# An antibody Fv against RuvA

The target was the Holliday junction branch migration subunit RuvA from unclassified Rickettsiales, possibly one domain of it: MIVKLNGSLDFINDDSIHIEVNGVVYRVFISTKDFKNLSKVGEAIEINIHEILREDARYLFGFLSLDEKLIFEDLIKVQGVGGKMALNIIGSLDVDEIVRTVRENNTINFTKISGIGNKVSQRLINELKDKIDKGLYNIQEDNLGSKSESSIYNDLSSCLVNLGYQLKICEEVSRRVLNQNKDIRLEESIPIALKIIKTYQTKV

The starting Fv, heavy and light chains: VH: QVQLVQSGAEVKKPGASVKVSCKASGYTFTNYTIHWVRQAPGQGLEWMGEIKPKNGKTNYNEKFKSRVTMTRDTSTSTVYMELSSLRSEDTAVYYCARQRRTGRLDLWGQGTTVTVSS VL: DIQMTQSPSSLSASVGDRVTITCRASQGIYNLLAWYQQKPGKAPKLLIYSAAFEATGVPSRFSGSGSGTDFTFTISSLQPEDIATYYCQQSLSNPYTFGQGTKLEIK

Predicted complex (target, then binder):
């Protein structure tokens, strides 16, 4: 099982690169965004590998970043997500954007990727949510503003659930409160959310 | 709080050099490439080059390669762009911008006006 | 060098109109295209990345599509605050060229 290649960049193709290691040349499929970060042909390259064995071939999927490889491995476990589709996700969205898409339950964001419909998008969100909540992926510090809003969102949603409201309604109300009230603190958000959520309960 | 703050406007004579600074705050400086983009009055955007703050590696537009030098100081989270042998056509607003891995410039400095006149 | 050609160079439209701007690359660039908005006297602002993904905080009326060489930016219902110049940029290879810009005016 090949897990990493240290060699020289031999050739660049449309969707793959060739890496020479001591006279042996490997074809490695990479994301479109990793093309920008490649060495020049003839220069040294180190790349993380995930190997998939199929009836018709062996496929080597390559990642310049270990965090991309780790999220790729979780993506391909989702029903309806193969290696090529997982590369398209990683090529279109940075790791922190994938994390945000899952945390915000943004099903539309994944459907912009060719071959991903509503069903696969929802499965991606459902199956990745637990791993993301456990902090299994690196999130860069430049999301501190998103982290602050996300922290209040989670705490407010939890407060409403603990008061006996349905999770789906709690999440919607929490999003509405934060959208309408920039820079709000948790203790300020609770009375506003309670006023709004009673409107939902009355109607349903 | 996540921002790029550039040095102030400069007036230079032809043949001089200018050095523009760009200070990053609110994020991990070494994690993102910084690009320099300029805009002459009434004109479009022109990419000049990029620098990786982690190792100082640069990648210049060939048009500027002989006259541009980009450097960084990781201790102050600051990038510098120096353009030498200034000409009147170098009169422009100079922007620094942070690149995400997907090739997008998601954070821009306020711009630095450089005027080259006799 | 990859040439990025925007069309039209300028555009006048009424509030509520659907506005479409195109960007053509001289060679395939996959989905490595971004759209920027620049208001007079301001730095550019990222609207769309990877051809079709809205940046954080971008109104839903802005959208992008395309891959390869042909890309489209759309404002579904033009608002007065959308007066700006719009640029595409490829991020595949040095120099990371911008389109020449499309100046959008109301009326």
């Amino acid at each position: 099982m090949i897990v990493k290649l240290n060699g020289s960049l031999d050739f660049i193709n449309d969707d793959s690169i060739h890496i020479e290691v001591n006279g042996v040349v490997y074809r490695v499929f990479i994301s479109t965004k990793d093309f920008k970060n490649l060495s020049k042909v003839g220069e040294a390259i180190e790349i993380n590998i995930h190997e998939i064995l199929r009836e018709d071939a062996r496929y080597l999927f390559g990642f310049l970043s270990l965090d991309e490889k780790l999220i790729f491995e979780d993506l391909i476990k989702v029903q309806g997500v193969g290696g090529k589709m997982a590369l398209n996700i990683i090529g279109s969205l940075d790791v922190d954007e994938i994390v945000r898409t899952v945390r915000e339950n943004n099903t539309i964001n994944f459907t912009k990727i060719s071959g991903i419909g509503n069903k696969v998008s929802q499965r991606l969100i459902n199956e990745l949510k637990d791993k993301i909540d456990k902090g299994l992926y690196n999130i860069q510090e430049d999301n501190l503003g998103s982290k602050s809003e996300s922290s209040i969102y989670n705490d407010l949603s939890s407060c409403l659930v603990n008061l006996g409201y349905q999770l789906k309604i709690c999440e919607e109300v929490s999003r509405r409160v934060l959208n309408q009230n920039k820079d709000i603190r948790l203790e300020e958000s609770i009375p506003i959310a309670l006023k709004i959520i009673k409107t939902y309960q009355t109607k349903v | 709080q996540v921002q790029l703050v550039q040095s102030g406007a400069e007036v230079k004579k032809p043949g001089a050099s200018v050095k523009v600074s760009c200070k990053a705050s609110g994020y991990t400086f070494t994690n993102y490439t910084i690009h320099w983009v300029r805009q002459a009055p009434g004109q479009g955007l022109e990419w000049m080059g990029e620098i990786k703050p982690k190792n100082g590696k640069t990648n210049y537009n060939e048009k500027f390669k002989s006259r541009v030098t980009m450097t960084r100081d990781t201790s102050t989270s600051t990038v510098y762009m120096e353009l030498s042998s200034l000409r009147s056509e170098d009169t422009a607003v100079y922007y620094c911008a942070r690149q995400r891995r997907t090739g997008r410039l998601d954070l821009w400095g306020q711009g630095t006006t450089v005027t080259v006149s006799s | 060098d990859i040439q990025m050609t925007q069309s039209p160079s300028s555009l006048s439209a009424s509030v509520g109109d659907r506005v479409t701007i195109t960007c053509r690359a001289s060679q395939g660039i996959y989905n490595l295209l971004a759209w920027y908005q620049q208001k007079p006297g301001k730095a550019p602002k990222l609207l769309i990345y990877s051809a079709a993904f809205e940046a954080t905080g971008v109104p839903s009326r802005f959208s992008g599509s395309g891959s390869g060489t042909d890309f489209t930016f759309t404002i579904s219902s033009l608002q007065p605050e959308d007066i700006a110049t719009y640029y595409c940029q490829q991020s595949l290879s040095n120099p990371y060229t911008f389109g020449q810009g499309t100046k959008l005016e109301i009326k």

The site took in target helices bearing Thr32, Lys36, Ser92, Glu97 and Lys112, and loops bearing Asp14, Leu93, Asp94 and Asp142. All structures and effects were computed, and none was measured. Numbering runs sequentially along each chain. Binder residues are marked heavy or light, and "the reference" means the best design up to that point.

## Around target Ser92 to Glu97

With light p.Ser50Asp in CDR-L2, predicted binding weakened greatly. The serine had rested on target Ser92 and hydrogen-bonded to its backbone, whereas the variant could not be placed reliably. A carboxylate probably suited this close fit poorly, being larger and unable to donate a hydrogen bond.

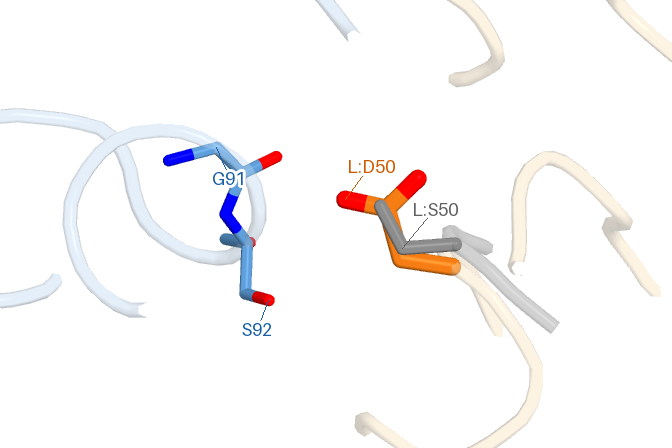
Light p.Ser50Asp beside target Gly91 and Ser92, with the old side chain gray, the new one orange and target residues blue. Throughout, dashed lines are the polar contacts of just the one model drawn; the text follows the consensus of the predictions, so the two can differ.

Applied to the reference, heavy p.Arg100Asn in CDR-H3 strongly disfavored modelled binding. The arginine had formed salt bridges with target Asp94 and Asp96, and no dependable pose emerged without it. Short, neutral asparagine presumably lacked the reach and charge for that acidic pair.

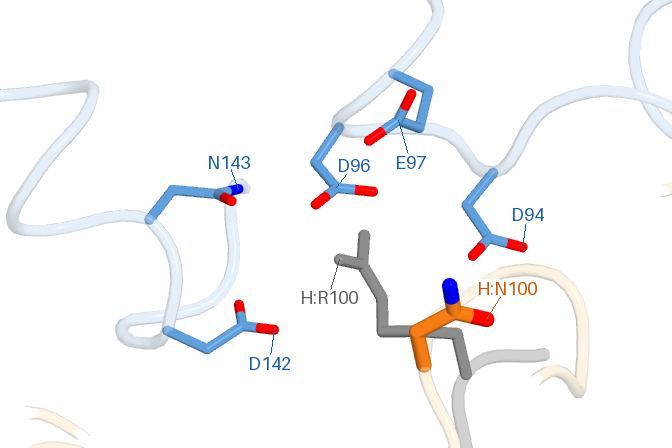
Heavy p.Arg100Asn, overlaid on the earlier pose, near target Asp94, Asp96 and Asp142.

Against the target, the light p.Tyr49Leu variant was predicted to perform on par with the reference, which was retained. This framework tyrosine had lain against target Leu93 and Glu97, hydrogen-bonding to the latter. Leucine made no lasting contact, but the Fv bound in a different pose, so the tie said little about the tyrosine's worth in the original one.

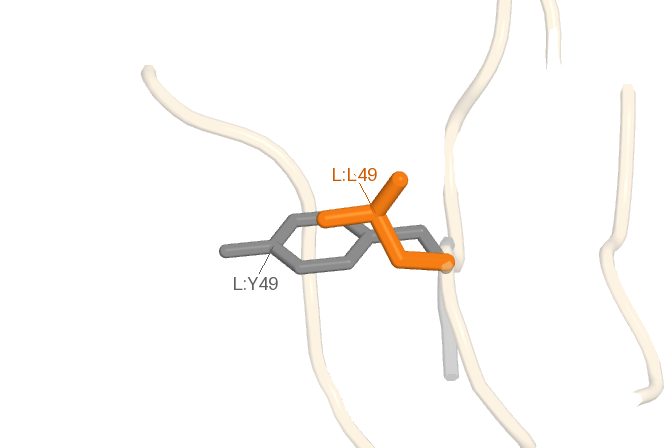
Light p.Tyr49Leu, with the old binder overlaid on the new pose and no target residue near enough to draw.

## Around target Asp14, Phe35 and Lys36

Looked next at light p.Tyr30His in CDR-L1. Predicted call: enhanced binding, making this the reference. Histidine kept the tyrosine's hydrogen bond to the target Asp14 backbone and its packing on Asp14 and Thr32, and added Phe35. Light Leu92 also reached Phe35, and the light Ser91 backbone bonded to Lys36. The smaller ring may have let the light chain settle closer.

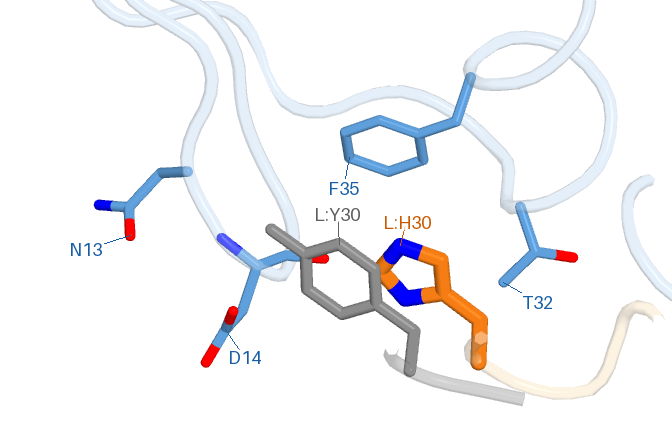
Light p.Tyr30His among target Asp14, Thr32 and Phe35.

With heavy p.Lys52Asn, heavy p.Arg104Lys and the reversion light p.His30Tyr, predicted binding weakened. Heavy position 52 made no stable contact either way. Heavy Lys104 kept the arginine's salt bridge to target Glu97 but lost Asp94. The pose shifted and the previous design's gains at Phe35 and Lys36 disappeared, consistent with a preference for histidine, though the three effects could not be separated.

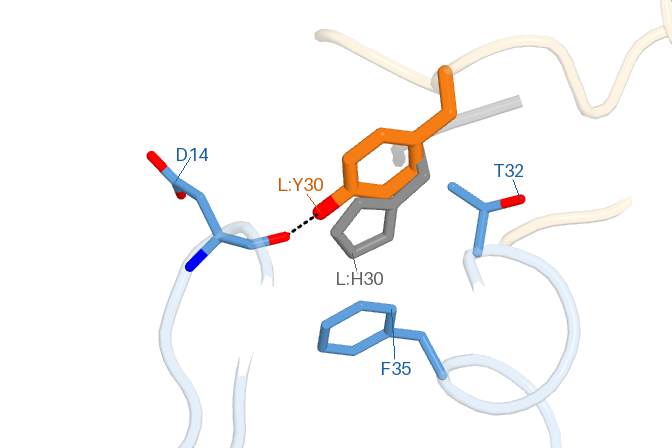
Light p.His30Tyr beside target Asp14, Thr32 and Phe35.

Applied together, heavy p.Asn31Lys and p.Gln99Glu favored modelled binding, and both were carried forward. In CDR-H3, heavy Glu99 turned a hydrogen bond with target Lys36 into a salt bridge. In CDR-H1, the asparagine had grazed Gln140 and the lysine found no regular partner. The pose shifted, bringing heavy Arg101 near the like charge of Lys33. The new charge pair was a plausible source of the gain, but was not tested alone.

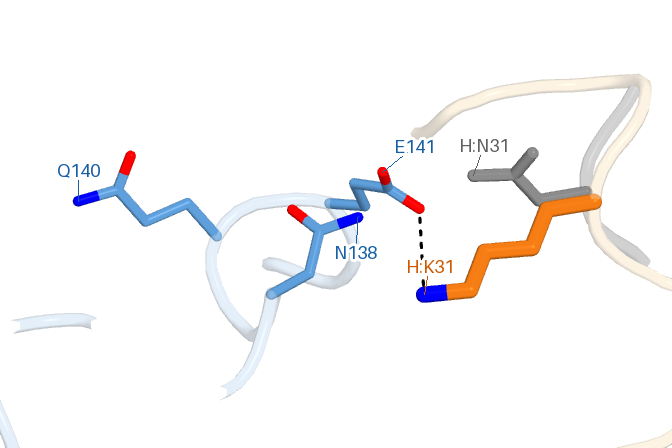
Heavy p.Asn31Lys near target Asn138, Gln140 and Glu141.

## The target's Leu93 patch and Gln140 loop

The light p.Phe53Gly variant performed far worse than the reference in the prediction. This CDR-L2 ring had covered target Ser92, Leu93, Asn109, Lys112 and Ile113, and the glycine design had no convincing pose. Removing the side chain likely cost a hydrophobic anchor.

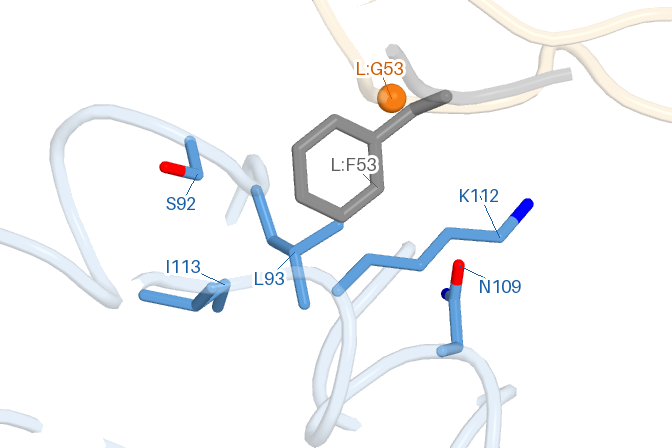
Light p.Phe53Gly against target Ser92, Leu93, Asn109, Lys112 and Ile113.

Looked at heavy p.Arg104Asn with light p.Tyr49Asp. Predicted call: reduced binding. Heavy Asn104 lost the salt bridges to target Asp94 and Glu97, while light Asp49 replaced the tyrosine's packing and hydrogen bond with a negative charge beside Glu97. The pose shifted. Repulsion and lost charge pairing could each have contributed.

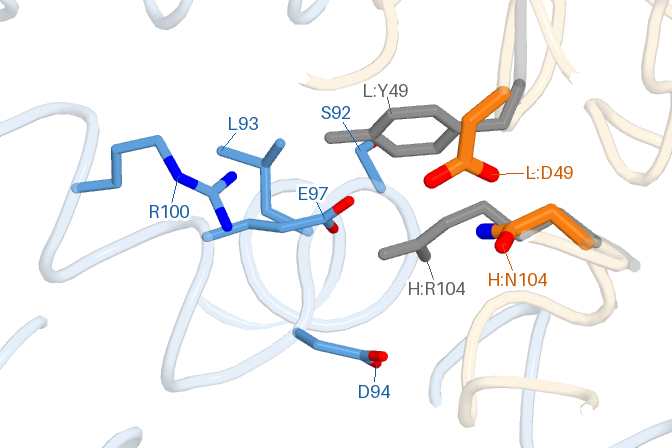
Light p.Tyr49Asp and heavy p.Arg104Asn near target Leu93, Asp94 and Glu97.

With heavy p.Tyr32Ser in CDR-H1, predicted binding improved, and this design became the reference. The tyrosine had by then only brushed target Asp142, whereas serine hydrogen-bonded to Gln140. Heavy Lys31 gained a bond to Asn138 and heavy Val2 packed against Asp142, although heavy Arg100 lost its bridge to Asp94. Shedding the ring seemed to let this target loop approach.

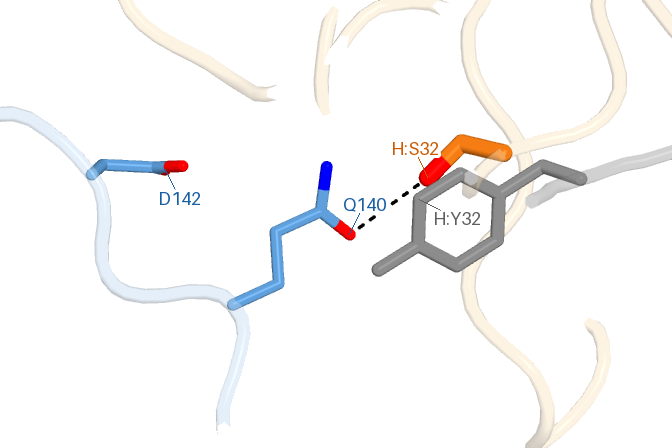
Heavy p.Tyr32Ser beside target Gln140 and Asp142.

Applied to the reference, light p.Tyr49His and p.Ser50Gly strongly disfavored modelled binding. Histidine still bonded to target Glu97 but no longer covered Leu93, and glycine gave up the serine's hold on Ser92. The pose moved, gaining contacts at Lys36 and Lys112 but losing those just made with Asn138, Gln140 and Asp142. Neither change was isolated, though this agreed with the earlier sensitivity of light Ser50.

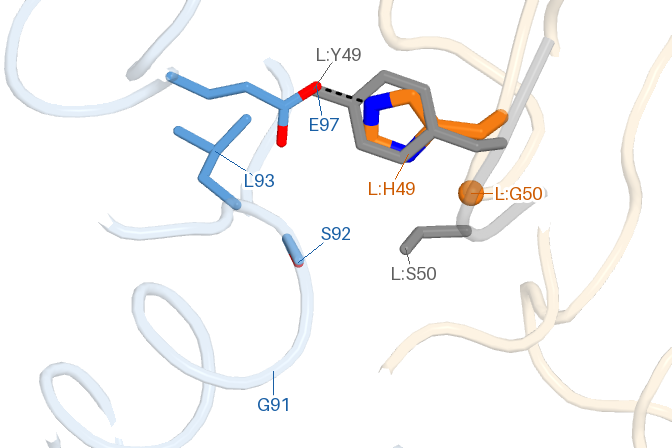
Light p.Tyr49His and p.Ser50Gly near target Ser92, Leu93 and Glu97.

The variant carrying light p.Thr56Gln and p.Ser93Gln was predicted to perform about as well as the reference, and was not kept. In CDR-L2, light Gln56 turned a glancing touch on target Arg100 into packing against Arg100 and Ser146. In CDR-L3, light Gln93 lost a faint contact with Asn37, and elsewhere light His30 stopped packing on Asp14. These small gains and losses may have cancelled.

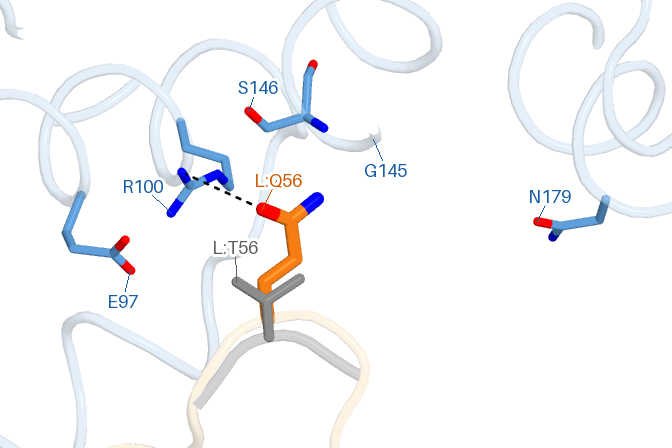
Light p.Thr56Gln near target Glu97, Arg100 and Ser146.

## CDR-H3 and the neighbouring light chain

Looked at heavy p.Gly103Asn, heavy p.Arg104His and light p.Ala52Leu together. Predicted call: enhanced binding, and all three entered the reference. Where glycine had skimmed target Lys36, heavy Asn103 packed against Lys33 and bonded to its backbone. Light Leu52 lay against Lys112, which alanine had hardly reached. Heavy His104 gave up the bridges to Asp94 and Glu97, but heavy Arg100 regained Asp94 and heavy Glu50 paired with Lys36. The arginine at heavy 104 was thus dispensable in this combination, though no single change could be credited.

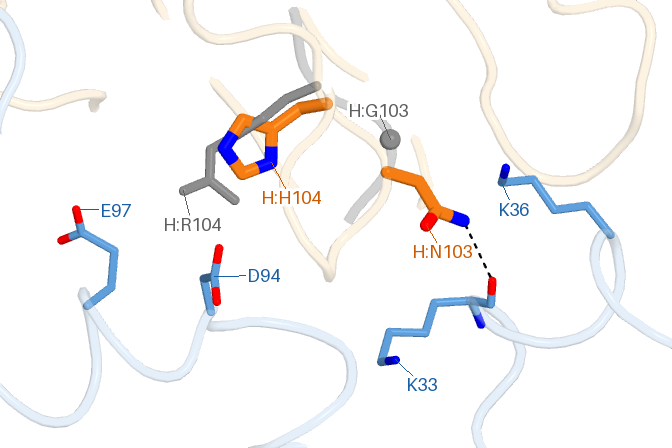
Heavy p.Arg104His and p.Gly103Asn near target Lys33, Lys36, Asp94 and Glu97.

With heavy p.Ser32Gly and light p.Phe53Leu, predicted binding weakened greatly. Glycine lost the hydrogen bond to target Gln140. Leucine retained Ser92, Leu93 and Lys112 but fell short of Asn109 and Ile113, and heavy Glu50 parted from Lys36. Either change could have been responsible, although the result again suggested that the patch needed a broad ring.

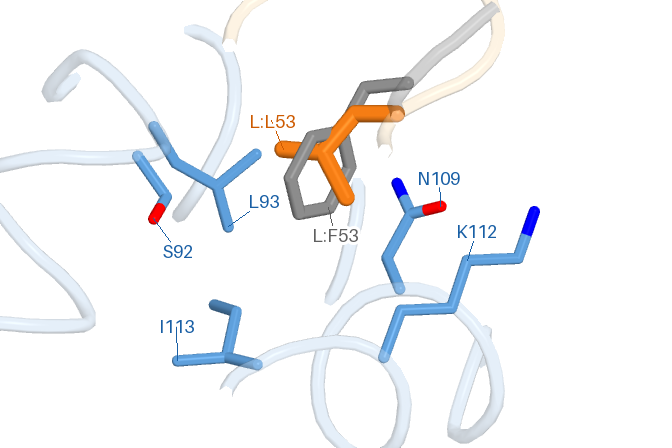
Light p.Phe53Leu against target Ser92, Leu93, Asn109, Lys112 and Ile113.

Applied to the reference, heavy p.Thr102Asn disfavored modelled binding. Threonine had nestled against target Gly91, Ser92 and Leu93. Asparagine bonded to the Ser92 backbone and packed on Leu93 and Asp94, but the salt bridges from heavy Glu50 to Lys36 and heavy Arg100 to Asp94 were lost. The compact, branched side chain apparently seated the loop better.

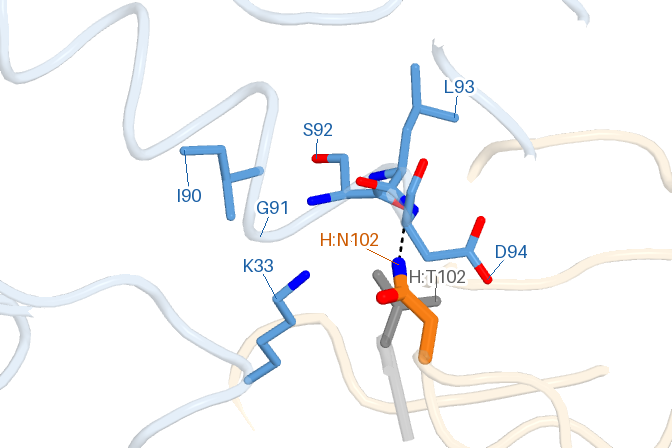
Heavy p.Thr102Asn among target Gly91, Ser92, Leu93 and Asp94.

The light p.Ser91Asn variant in CDR-L3 was predicted to perform worse than the reference. Both side chains only grazed target Lys36, so direct contacts did not explain the result. Elsewhere, heavy Glu50 lost Lys36 and heavy Arg101 lost Ser65, while other contacts formed, pointing to an indirect effect.

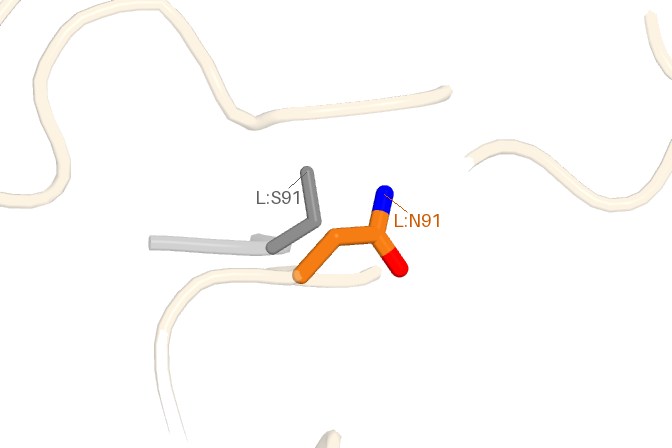
Light p.Ser91Asn, with no target residue near enough to draw.

Looked at heavy p.Leu107Lys with light p.Tyr49Gln. Predicted call: reduced binding. Neither residue at heavy 107 engaged the target consistently. Glutamine hydrogen-bonded to target Glu97 but surrendered the tyrosine's packing on Leu93 and Glu97. That lost cover may have mattered in this pose, as may an indirect effect of the lysine.

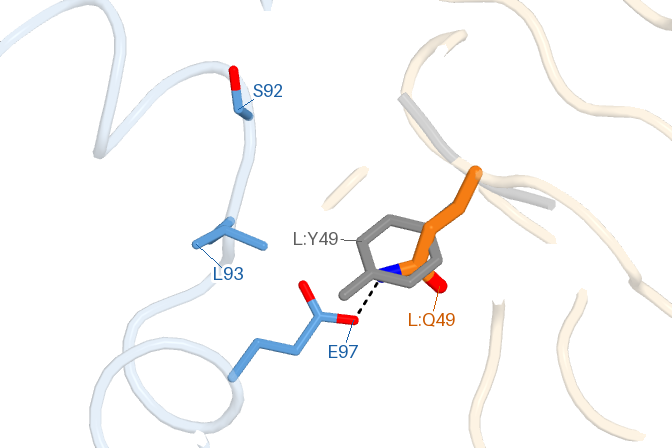
Light p.Tyr49Gln near target Ser92, Leu93 and Glu97.

## The whole interface

The best design carried heavy p.Asn31Lys, p.Tyr32Ser, p.Gln99Glu, p.Gly103Asn and p.Arg104His, with light p.Tyr30His and p.Ala52Leu. It was predicted to bind far better than the starting Fv, with a confidently modelled interface.

Its sequence: VH: QVQLVQSGAEVKKPGASVKVSCKASGYTFTKSTIHWVRQAPGQGLEWMGEIKPKNGKTNYNEKFKSRVTMTRDTSTSTVYMELSSLRSEDTAVYYCARERRTNHLDLWGQGTTVTVSS VL: DIQMTQSPSSLSASVGDRVTITCRASQGIHNLLAWYQQKPGKAPKLLIYSALFEATGVPSRFSGSGSGTDFTFTISSLQPEDIATYYCQQSLSNPYTFGQGTKLEIK

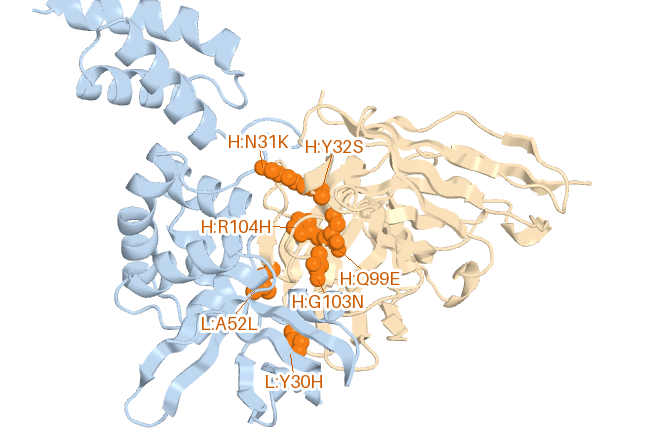
The final complex, with the target pale blue, the binder pale orange and side chains differing from the start as orange spheres.

The predictions favored an interface centred on target Ser92 and Leu93, with a broad aromatic ring at light 53, a small hydroxyl at light 50 and a compact threonine at heavy 102. They favored complementary charge on either side: heavy Arg100 facing Asp94 and Asp96, and heavy Glu99 and Glu50 facing Lys36, although Glu99 was only introduced alongside another change. At the edges, smaller polar residues beat tyrosine, namely histidine at light 30 near Phe35 and serine at heavy 32 near Gln140.

They disfavored shrinking light Phe53, neutralizing heavy Arg100, putting an acid against Ser92, and enlarging heavy Thr102 or light Ser91 to asparagine. Polar replacements for light Tyr49 also fared poorly, though always in company, while leucine broke even in another pose. An added hydrogen bond was no assurance of a predicted gain when packing or salt bridges were lost with it.